Student: The target is a bacterial SHOCT domain-containing protein.

Target sequence: MSILLLKLRGNPTLNRTIWPPELYIYDDLLTYRKRKWFVVREVTISYNQIAQATLHHSLLFAHLEIVTTGTDDLIVKYMGKKTGVRAKKILDQKLYHAHSKLHQEGEVDHSKMNVYEKGLNRYRELLNRGKITKKEYEKKKRDLLKRVE

Starting minibinder: SAVEDLRNAAKELRKLVDAGETDKKKIKKALRKLKRAVKKAPMSKEAKEDLIIIIKPIDELGGNPKMKKRKQALVDLIELIVKKVEAN

The predicted pose of the binder on its target:
């Protein structure tokens, strides 16, 4: 039985929709819910399918971006800063445990995780600055994930 | 000054929104003036980005009288940022 730890929802007006994305953070998994008109998409993923969680701050808002090993990244924009900080803290703890279970004890495993995170941050920065396209970013993400075995 | 221009542009937008202005062109003109003042004012990149993000839905709502309260809430956020800029 999954225990809900935190529910996230972006501001509807700033997201320019009455149905902003929702993220449900459970003790053992995440559920991402996005609605457009009559179509509801729910994606449930385990923490071992998450490569990285990044919290972006602005003056008034927080944005949470979750990079997965699978399809699209999960994004919740324009939430309160306190909620964003709580979410990041929970996700960091869950990801640390999930990634530790995937790799046997060893200093090399932590080093591989740092290299992966650094590479993703670099490519995301290039995307945000307009230096690479989204298509190029996704290709580089896939290549980087293959290297972290 | 650039900060005074920012404050005055925000006040102009407030007046139009509170009055329930339905003329989309008047609202766009006030938003354009506000955007120019945002570019020139001495404030952080984060503050400028938030102001631009808040302006976009006001522009989209235009002169729709049913959205007055929503536009007012957005102007409240603009004024909060302007007050923070003036305090520094």
């Amino acid at each position: 039985m999954s225990i809900l730890l935190l529910k996230l929802r972006g501001n509807p007006t700033l997201n320019r929709t009455i149905w902003p994305p929702e993220l449900y953070i459970y003790d053992d998994l995440l559920t991402y819910r996005k609605r457009k008109w009559f179509v509801v998409r729910e994606v449930t993923i385990s923490y071992n399918q998450i490569a990285q969680a990044t919290l972006h701050h602005s003056l008034l808002f927080a944005h949470l971006e979750i990079v997965t090993t699978g399809t699209d990244d999960l994004i919740v924009k324009y939430m309160g800063k306190k909620t964003g900080v709580r979410a990041k803290k929970i996700l960091d703890q869950k990801l640390y445990h999930a990634h530790s279970k995937l790799h046997q004890e060893g200093e090399v495993d932590h080093s591989k995780m740092n290299v992966y995170e650094k590479g993703l941050n670099r490519y995301r920065e290039l995307l945000n600055r307009g230096k690479i396209t989204k298509k190029e970013y996704e290709k580089k993400k896939r290549d980087l994930l293959k290297r972290v075995e | 000054s650039a900060v005074e221009d920012l404050r005055n542009a925000a006040k102009e937008l407030r007046k139009l929104v509170d009055a329930g202005e339905t003329d989309k062109k008047k609202i766009k003109k006030a938003l354009r003036k506000l955007k120019r003042a945002v570019k020139k004012a001495p404030m952080s990149k984060e503050a400028k980005e938030d102001l631009i993000i808040i302006i976009k839905p006001i522009d989209e709502l235009g002169g729709n009288p049913k959205m007055k309260k929503r536009k007012q809430a957005l102007v409240d956020l603009i004024e909060l940022i302007v007050k923070k800029v003036e305090a520094n």

Tutor: All structures and outcomes here are computed predictions, not measurements, and real binding may differ.

Student: What does the swap L77W do in the first trial?

Tutor: It is predicted to be helpful and becomes the template, the best design so far. Leu77, on binder helix 4, meets only target Leu60, while tryptophan also reaches Leu14 and Phe61. Its broad ring probably covers this hydrophobic patch more fully.

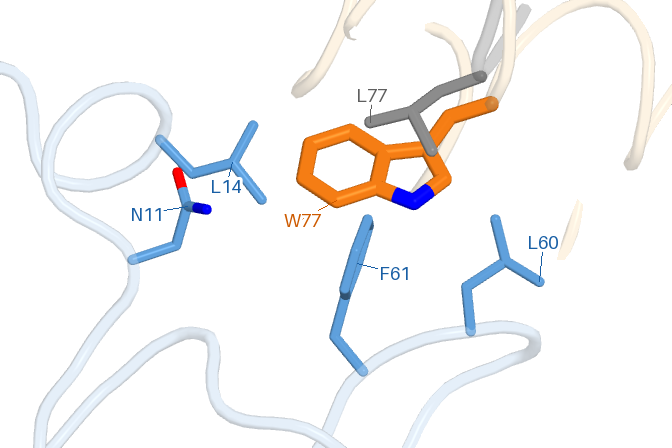
L77W with target Asn11, Leu14, Leu60 and Phe61, showing the old side chain in gray, the new in orange and the target's in blue. Throughout, dashed lines are the polar contacts of just the one model drawn; some don't hold up in repeat predictions, and the text doesn't count them.

Student: And I81N, on the same helix?

Tutor: It is strongly disfavored by the calculation. Binder Ile81 rests against target Leu59 and Leu60, and with asparagine no reliable complex is predicted. A polar amide seems ill suited to those leucines.

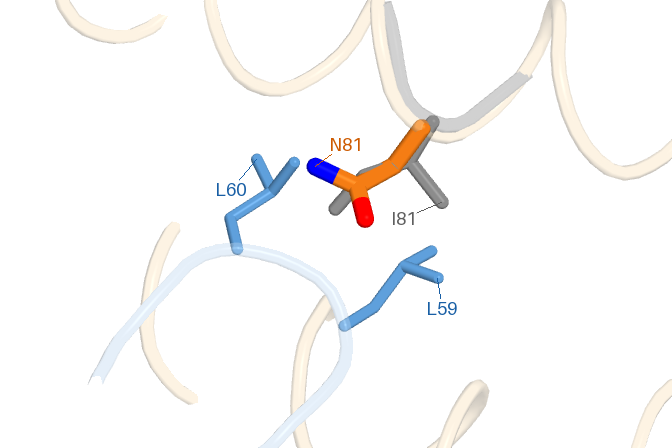
I81N laid onto the earlier pose, beside target Leu59 and Leu60.

Student: What about P57V, on helix 3?

Tutor: It gives a better predicted binder and joins the template. Proline touches target Thr13, whereas valine lies against Arg16. Binder Glu46 also gains contact with target Leu59, while binder Ile54 loses target Phe61. Replacing proline may steady the helix while still supplying nonpolar bulk.

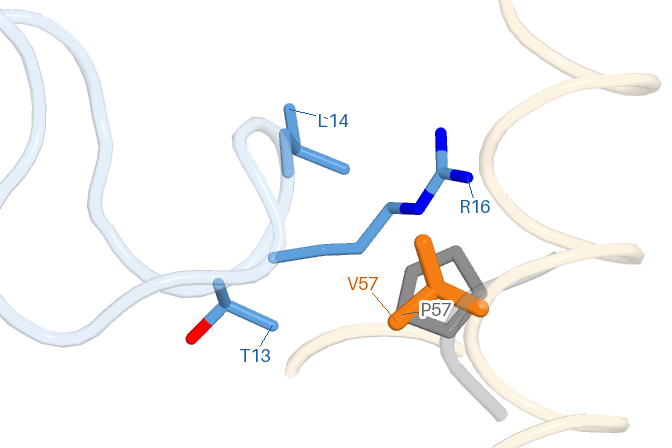
P57V with target Thr13, Leu14 and Arg16.

Student: How does I81Y fare?

Tutor: It is predicted to be very harmful. The binder no longer has a dependable placement. Tyrosine may be too bulky for the spot isoleucine fills beside target Leu59 and Leu60.

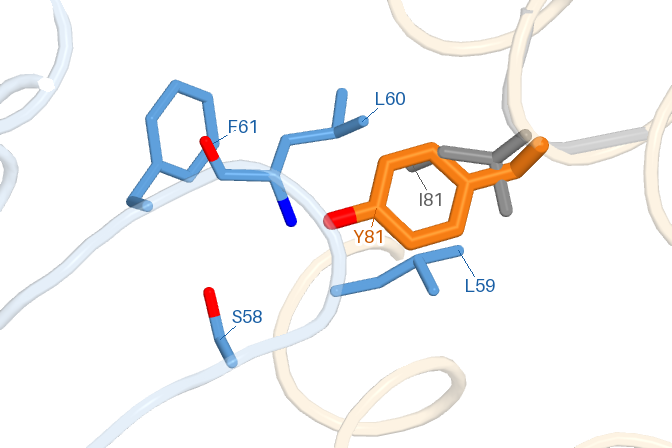
I81Y superimposed on the earlier pose, with target Ser58, Leu59, Leu60 and Phe61.

Student: And I53E together with R70T?

Tutor: The pair makes a far poorer predicted binder. On helix 3, Glu53 keeps isoleucine's contact with target Tyr78 and adds a salt bridge to target Arg16. On helix 4, residue 70 only grazes target Thr13 before and after. These contacts don't explain the decline.

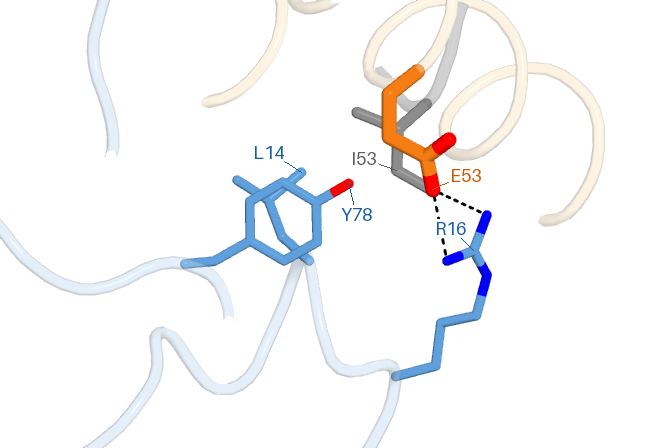
I53E with target Leu14, Arg16 and Tyr78.

Student: What comes of K56W with V57Y?

Tutor: The calculation strongly disfavors them. Binder Lys56 sits near the similarly positive target Arg16, which binder Val57 touches. Although that repulsion is removed, no convincing complex emerges. The rings may crowd this stretch of helix 3, but neither can be blamed alone.

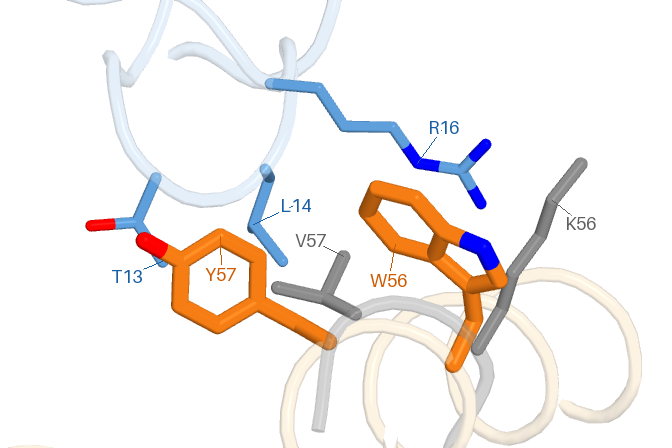
K56W and V57Y with target Thr13, Leu14 and Arg16.

Student: What about D50Y and I53T?

Tutor: Together they are predicted to be very harmful, leaving the binding mode uncertain. In the template, helix 3's Asp50 hydrogen-bonds to target Ser58 and the backbone of Leu59 and Leu60, while binder Ile53 meets target Tyr78. Tyrosine probably cannot reproduce that compact network, though threonine may also contribute.

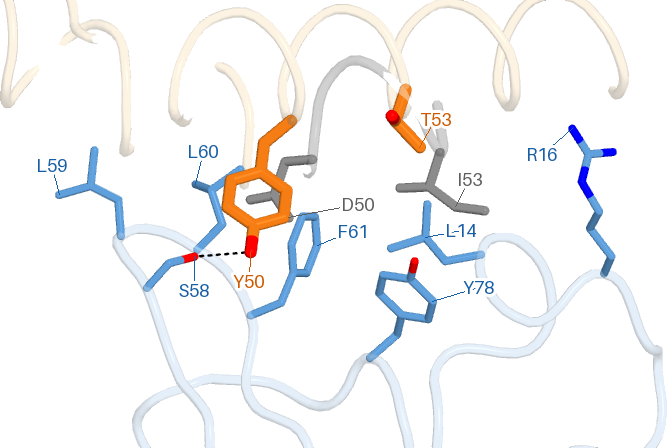
D50Y and I53T with target residues including Ser58, Leu59, Leu60 and Tyr78.

Student: And the trial combining I53L and I81F?

Tutor: It yields a much poorer predicted binder, with no trustworthy arrangement on the target. Both swaps stay hydrophobic, so shape may matter where binder Ile53 meets target Tyr78, where binder Ile81 meets target Leu59 and Leu60, or both.

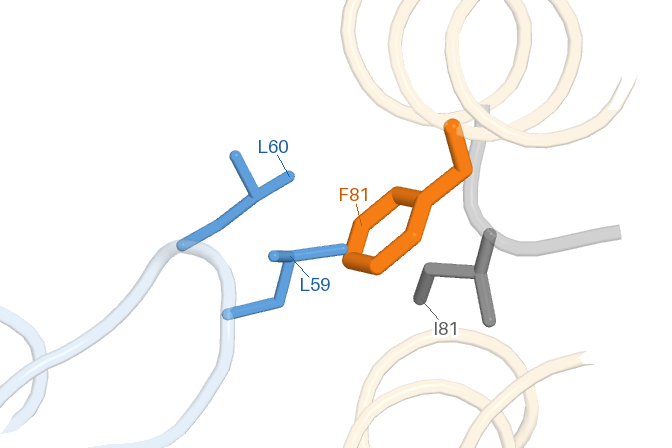
I81F with target Leu59 and Leu60.

Student: How about I53Q with W77V?

Tutor: This pair is heavily disfavored, and the binder cannot be placed reliably. Valine probably lacks tryptophan's reach across target Leu14, Leu60 and Phe61. The side chain facing target Tyr78 changes too, so this trial alone cannot separate the effects.

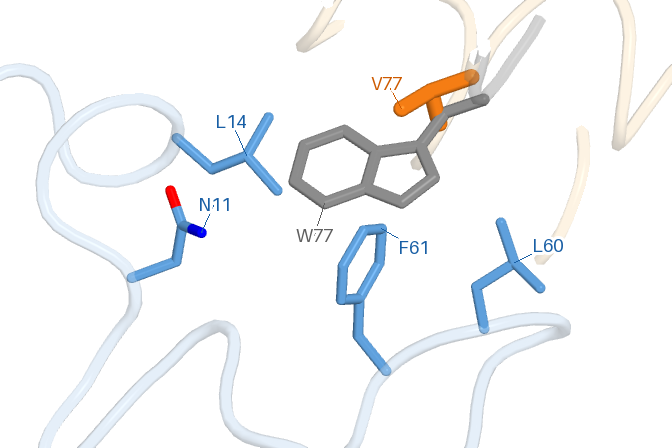
W77V with target Asn11, Leu14, Leu60 and Phe61.

Student: What does E60L do on helix 3?

Tutor: It is predicted to be very harmful. Binder Glu60 forms a salt bridge with target Arg16, and leucine merely leans on that arginine. Binder Val57 gains contact with target Thr13, but this apparently cannot replace the charge pairing.

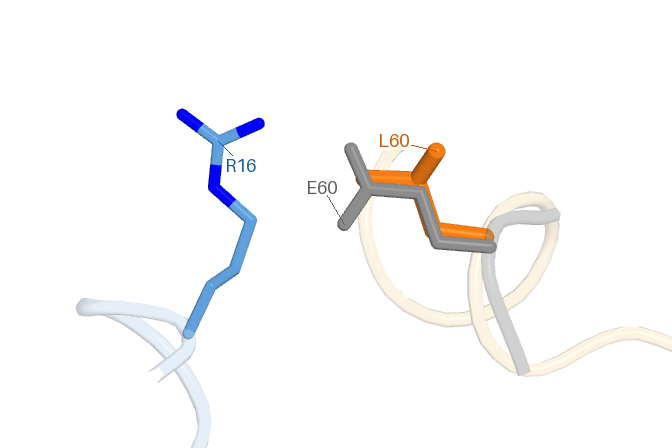
E60L with target Arg16.

Student: And E46I plus D50H?

Tutor: They make a far poorer predicted binder with no well-defined docking. Binder Glu46 lies against target Ser58 and Leu59, next to the hydrogen bonds of binder Asp50. Histidine may fit that network badly, but either swap could be responsible.

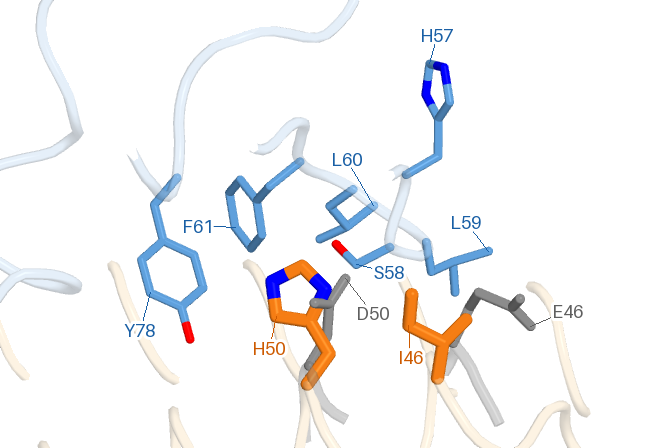
E46I and D50H laid onto the earlier pose, with target His57 through Phe61 and Tyr78.

Student: What happens with W77L, restoring the starting residue?

Tutor: The calculation strongly disfavors it. Leucine keeps target Leu60 but gives up Leu14 and Phe61, supporting the idea that this patch needs a broad side chain.

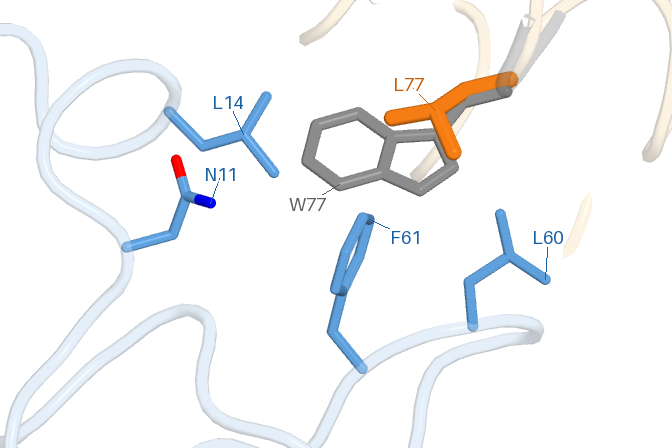
W77L with target Asn11, Leu14, Leu60 and Phe61.

Student: How do E46K and E49K fare on helix 3?

Tutor: They are predicted to be harmful. Binder Lys46 still touches target Ser58 and Leu59, while binder residue 49 loses only a glancing contact with that serine. The charge reversals may matter, but the contacts offer little explanation.

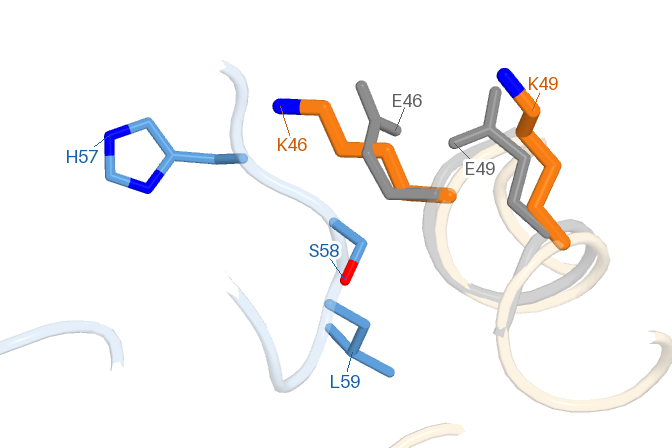
E46K and E49K with target His57, Ser58 and Leu59.

Student: What about V38A with I53Q?

Tutor: The pair is favored by the calculation, and both enter the template. Binder Gln53 retains the contact with target Tyr78 and adds a hydrogen bond to the backbone of target Leu14. Target Leu59 also gains a backbone-to-backbone hydrogen bond with binder Glu46 and a contact with binder Ala47. Residue 38, on helix 2, has no consistent target contact in either form, though it could act indirectly, so the credit stays with the pair. Glutamine's acceptance here suggests that W77V is the problem in the earlier pairing.

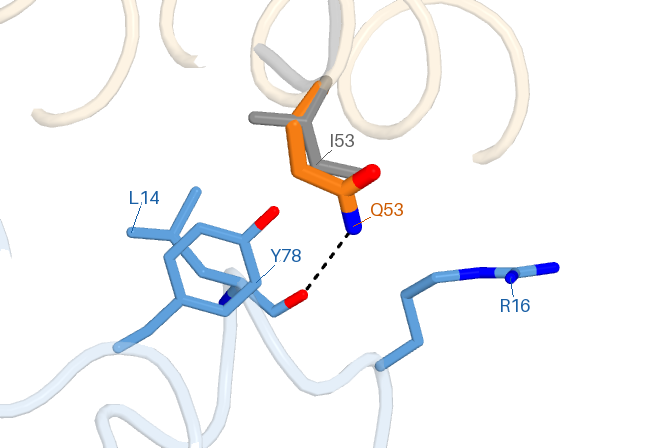
I53Q with target Leu14, Arg16 and Tyr78.

Student: And V57A?

Tutor: It gives a much poorer predicted binder. In this template, Val57 sits against target Thr13 and Arg16, while alanine only brushes Thr13 and Leu14. Binder Glu46 also loses target Leu59, and binder Arg70 loses target Thr13. Alanine suits helices, so valine's bulk seems to matter.

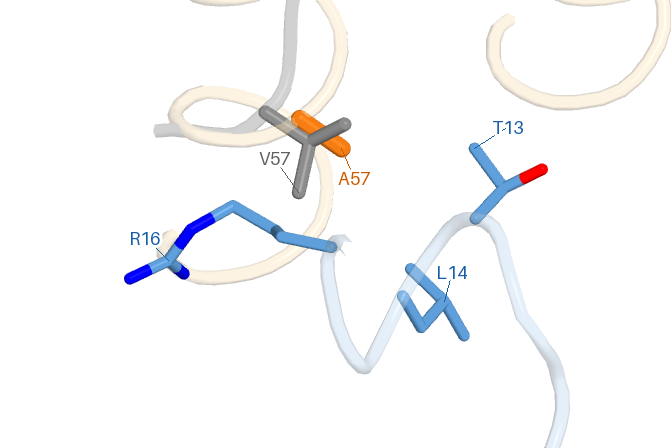
V57A with target Thr13, Leu14 and Arg16.

Student: What does I81T do?

Tutor: It is predicted to be very harmful. Smaller and more polar than isoleucine, threonine scarcely reaches target Leu59 and Leu60. Binder Glu46 and Asp50 also lose their hydrogen bonds to the backbone of target Leu59, suggesting that a snug hydrophobic fit here supports the neighboring polar contacts.

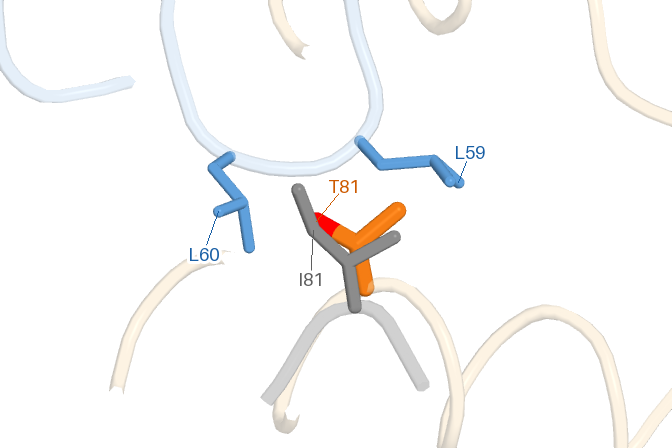
I81T with target Leu59 and Leu60.

Student: How about E46N with E60M?

Tutor: The calculation strongly disfavors them. Binder Asn46 preserves the contacts with target Ser58 and Leu59, including the backbone bond. Binder Met60 touches target Arg16 without a salt bridge, and binder Arg70 loses target Thr13. Given E60L, the missing charge is a plausible cause.

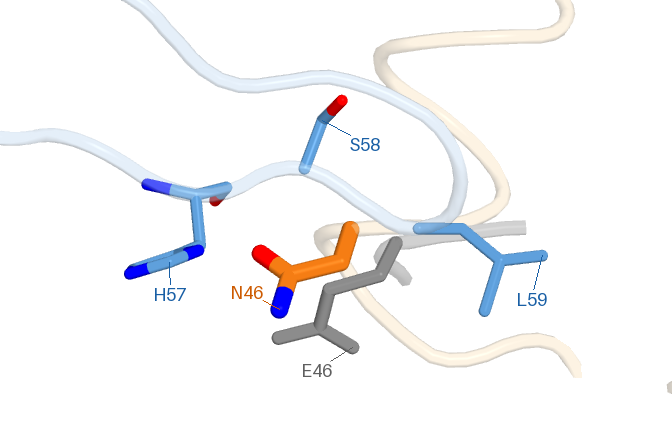
E46N with target His57, Ser58 and Leu59.

Student: And L74Y, on helix 4?

Tutor: It makes a far poorer predicted binder. Leucine nestles against target Thr13, while tyrosine leaves the complex unresolved, perhaps because its ring needs more room.

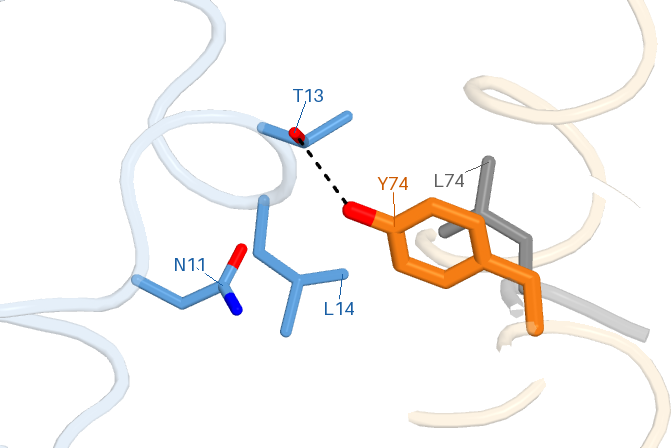
L74Y with target Asn11, Thr13 and Leu14.

Student: Which design comes out best overall?

Tutor: The template carrying V38A, I53Q, P57V and L77W. It is a far better predicted binder than the start, with a confidently modelled interface.

Final sequence: SAVEDLRNAAKELRKLVDAGETDKKKIKKALRKLKRAAKKAPMSKEAKEDLIQIIKVIDELGGNPKMKKRKQALVDWIELIVKKVEAN

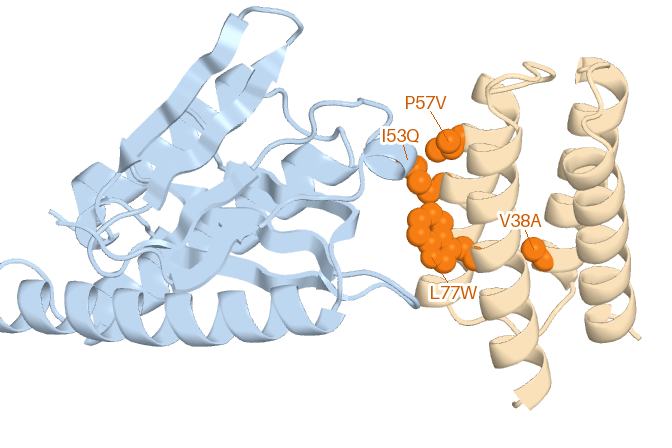
The final complex, with the target pale blue, the binder pale orange and side chains that differ from the start as orange spheres.

Student: So what does this target want from a binder?

Tutor: The predictions favor well-fitted hydrophobic side chains on binder helix 4: a broad Trp77 across target Leu14, Leu60 and Phe61, a branched Ile81 against target Leu59 and Leu60, and Leu74 beside target Thr13.

On binder helix 3, they favor a mix. Asp50 supplies hydrogen bonds to the target loop from Ser58 to Leu60, Val57 provides modest bulk against target Thr13 and Arg16, and Glu60 pairs its negative charge with that arginine. Binder Gln53, favored together with Ala38, reaches target Tyr78 and the Leu14 backbone.

They disfavor shrinking binder residues 57 or 77, putting polar or aromatic side chains at 81 or tyrosine at 74, and removing the charge at 60. Replacing Asp50, placing large rings at 56 and 57, or putting lysines at 46 and 49 also looks unfavorable, though that evidence comes only from paired swaps.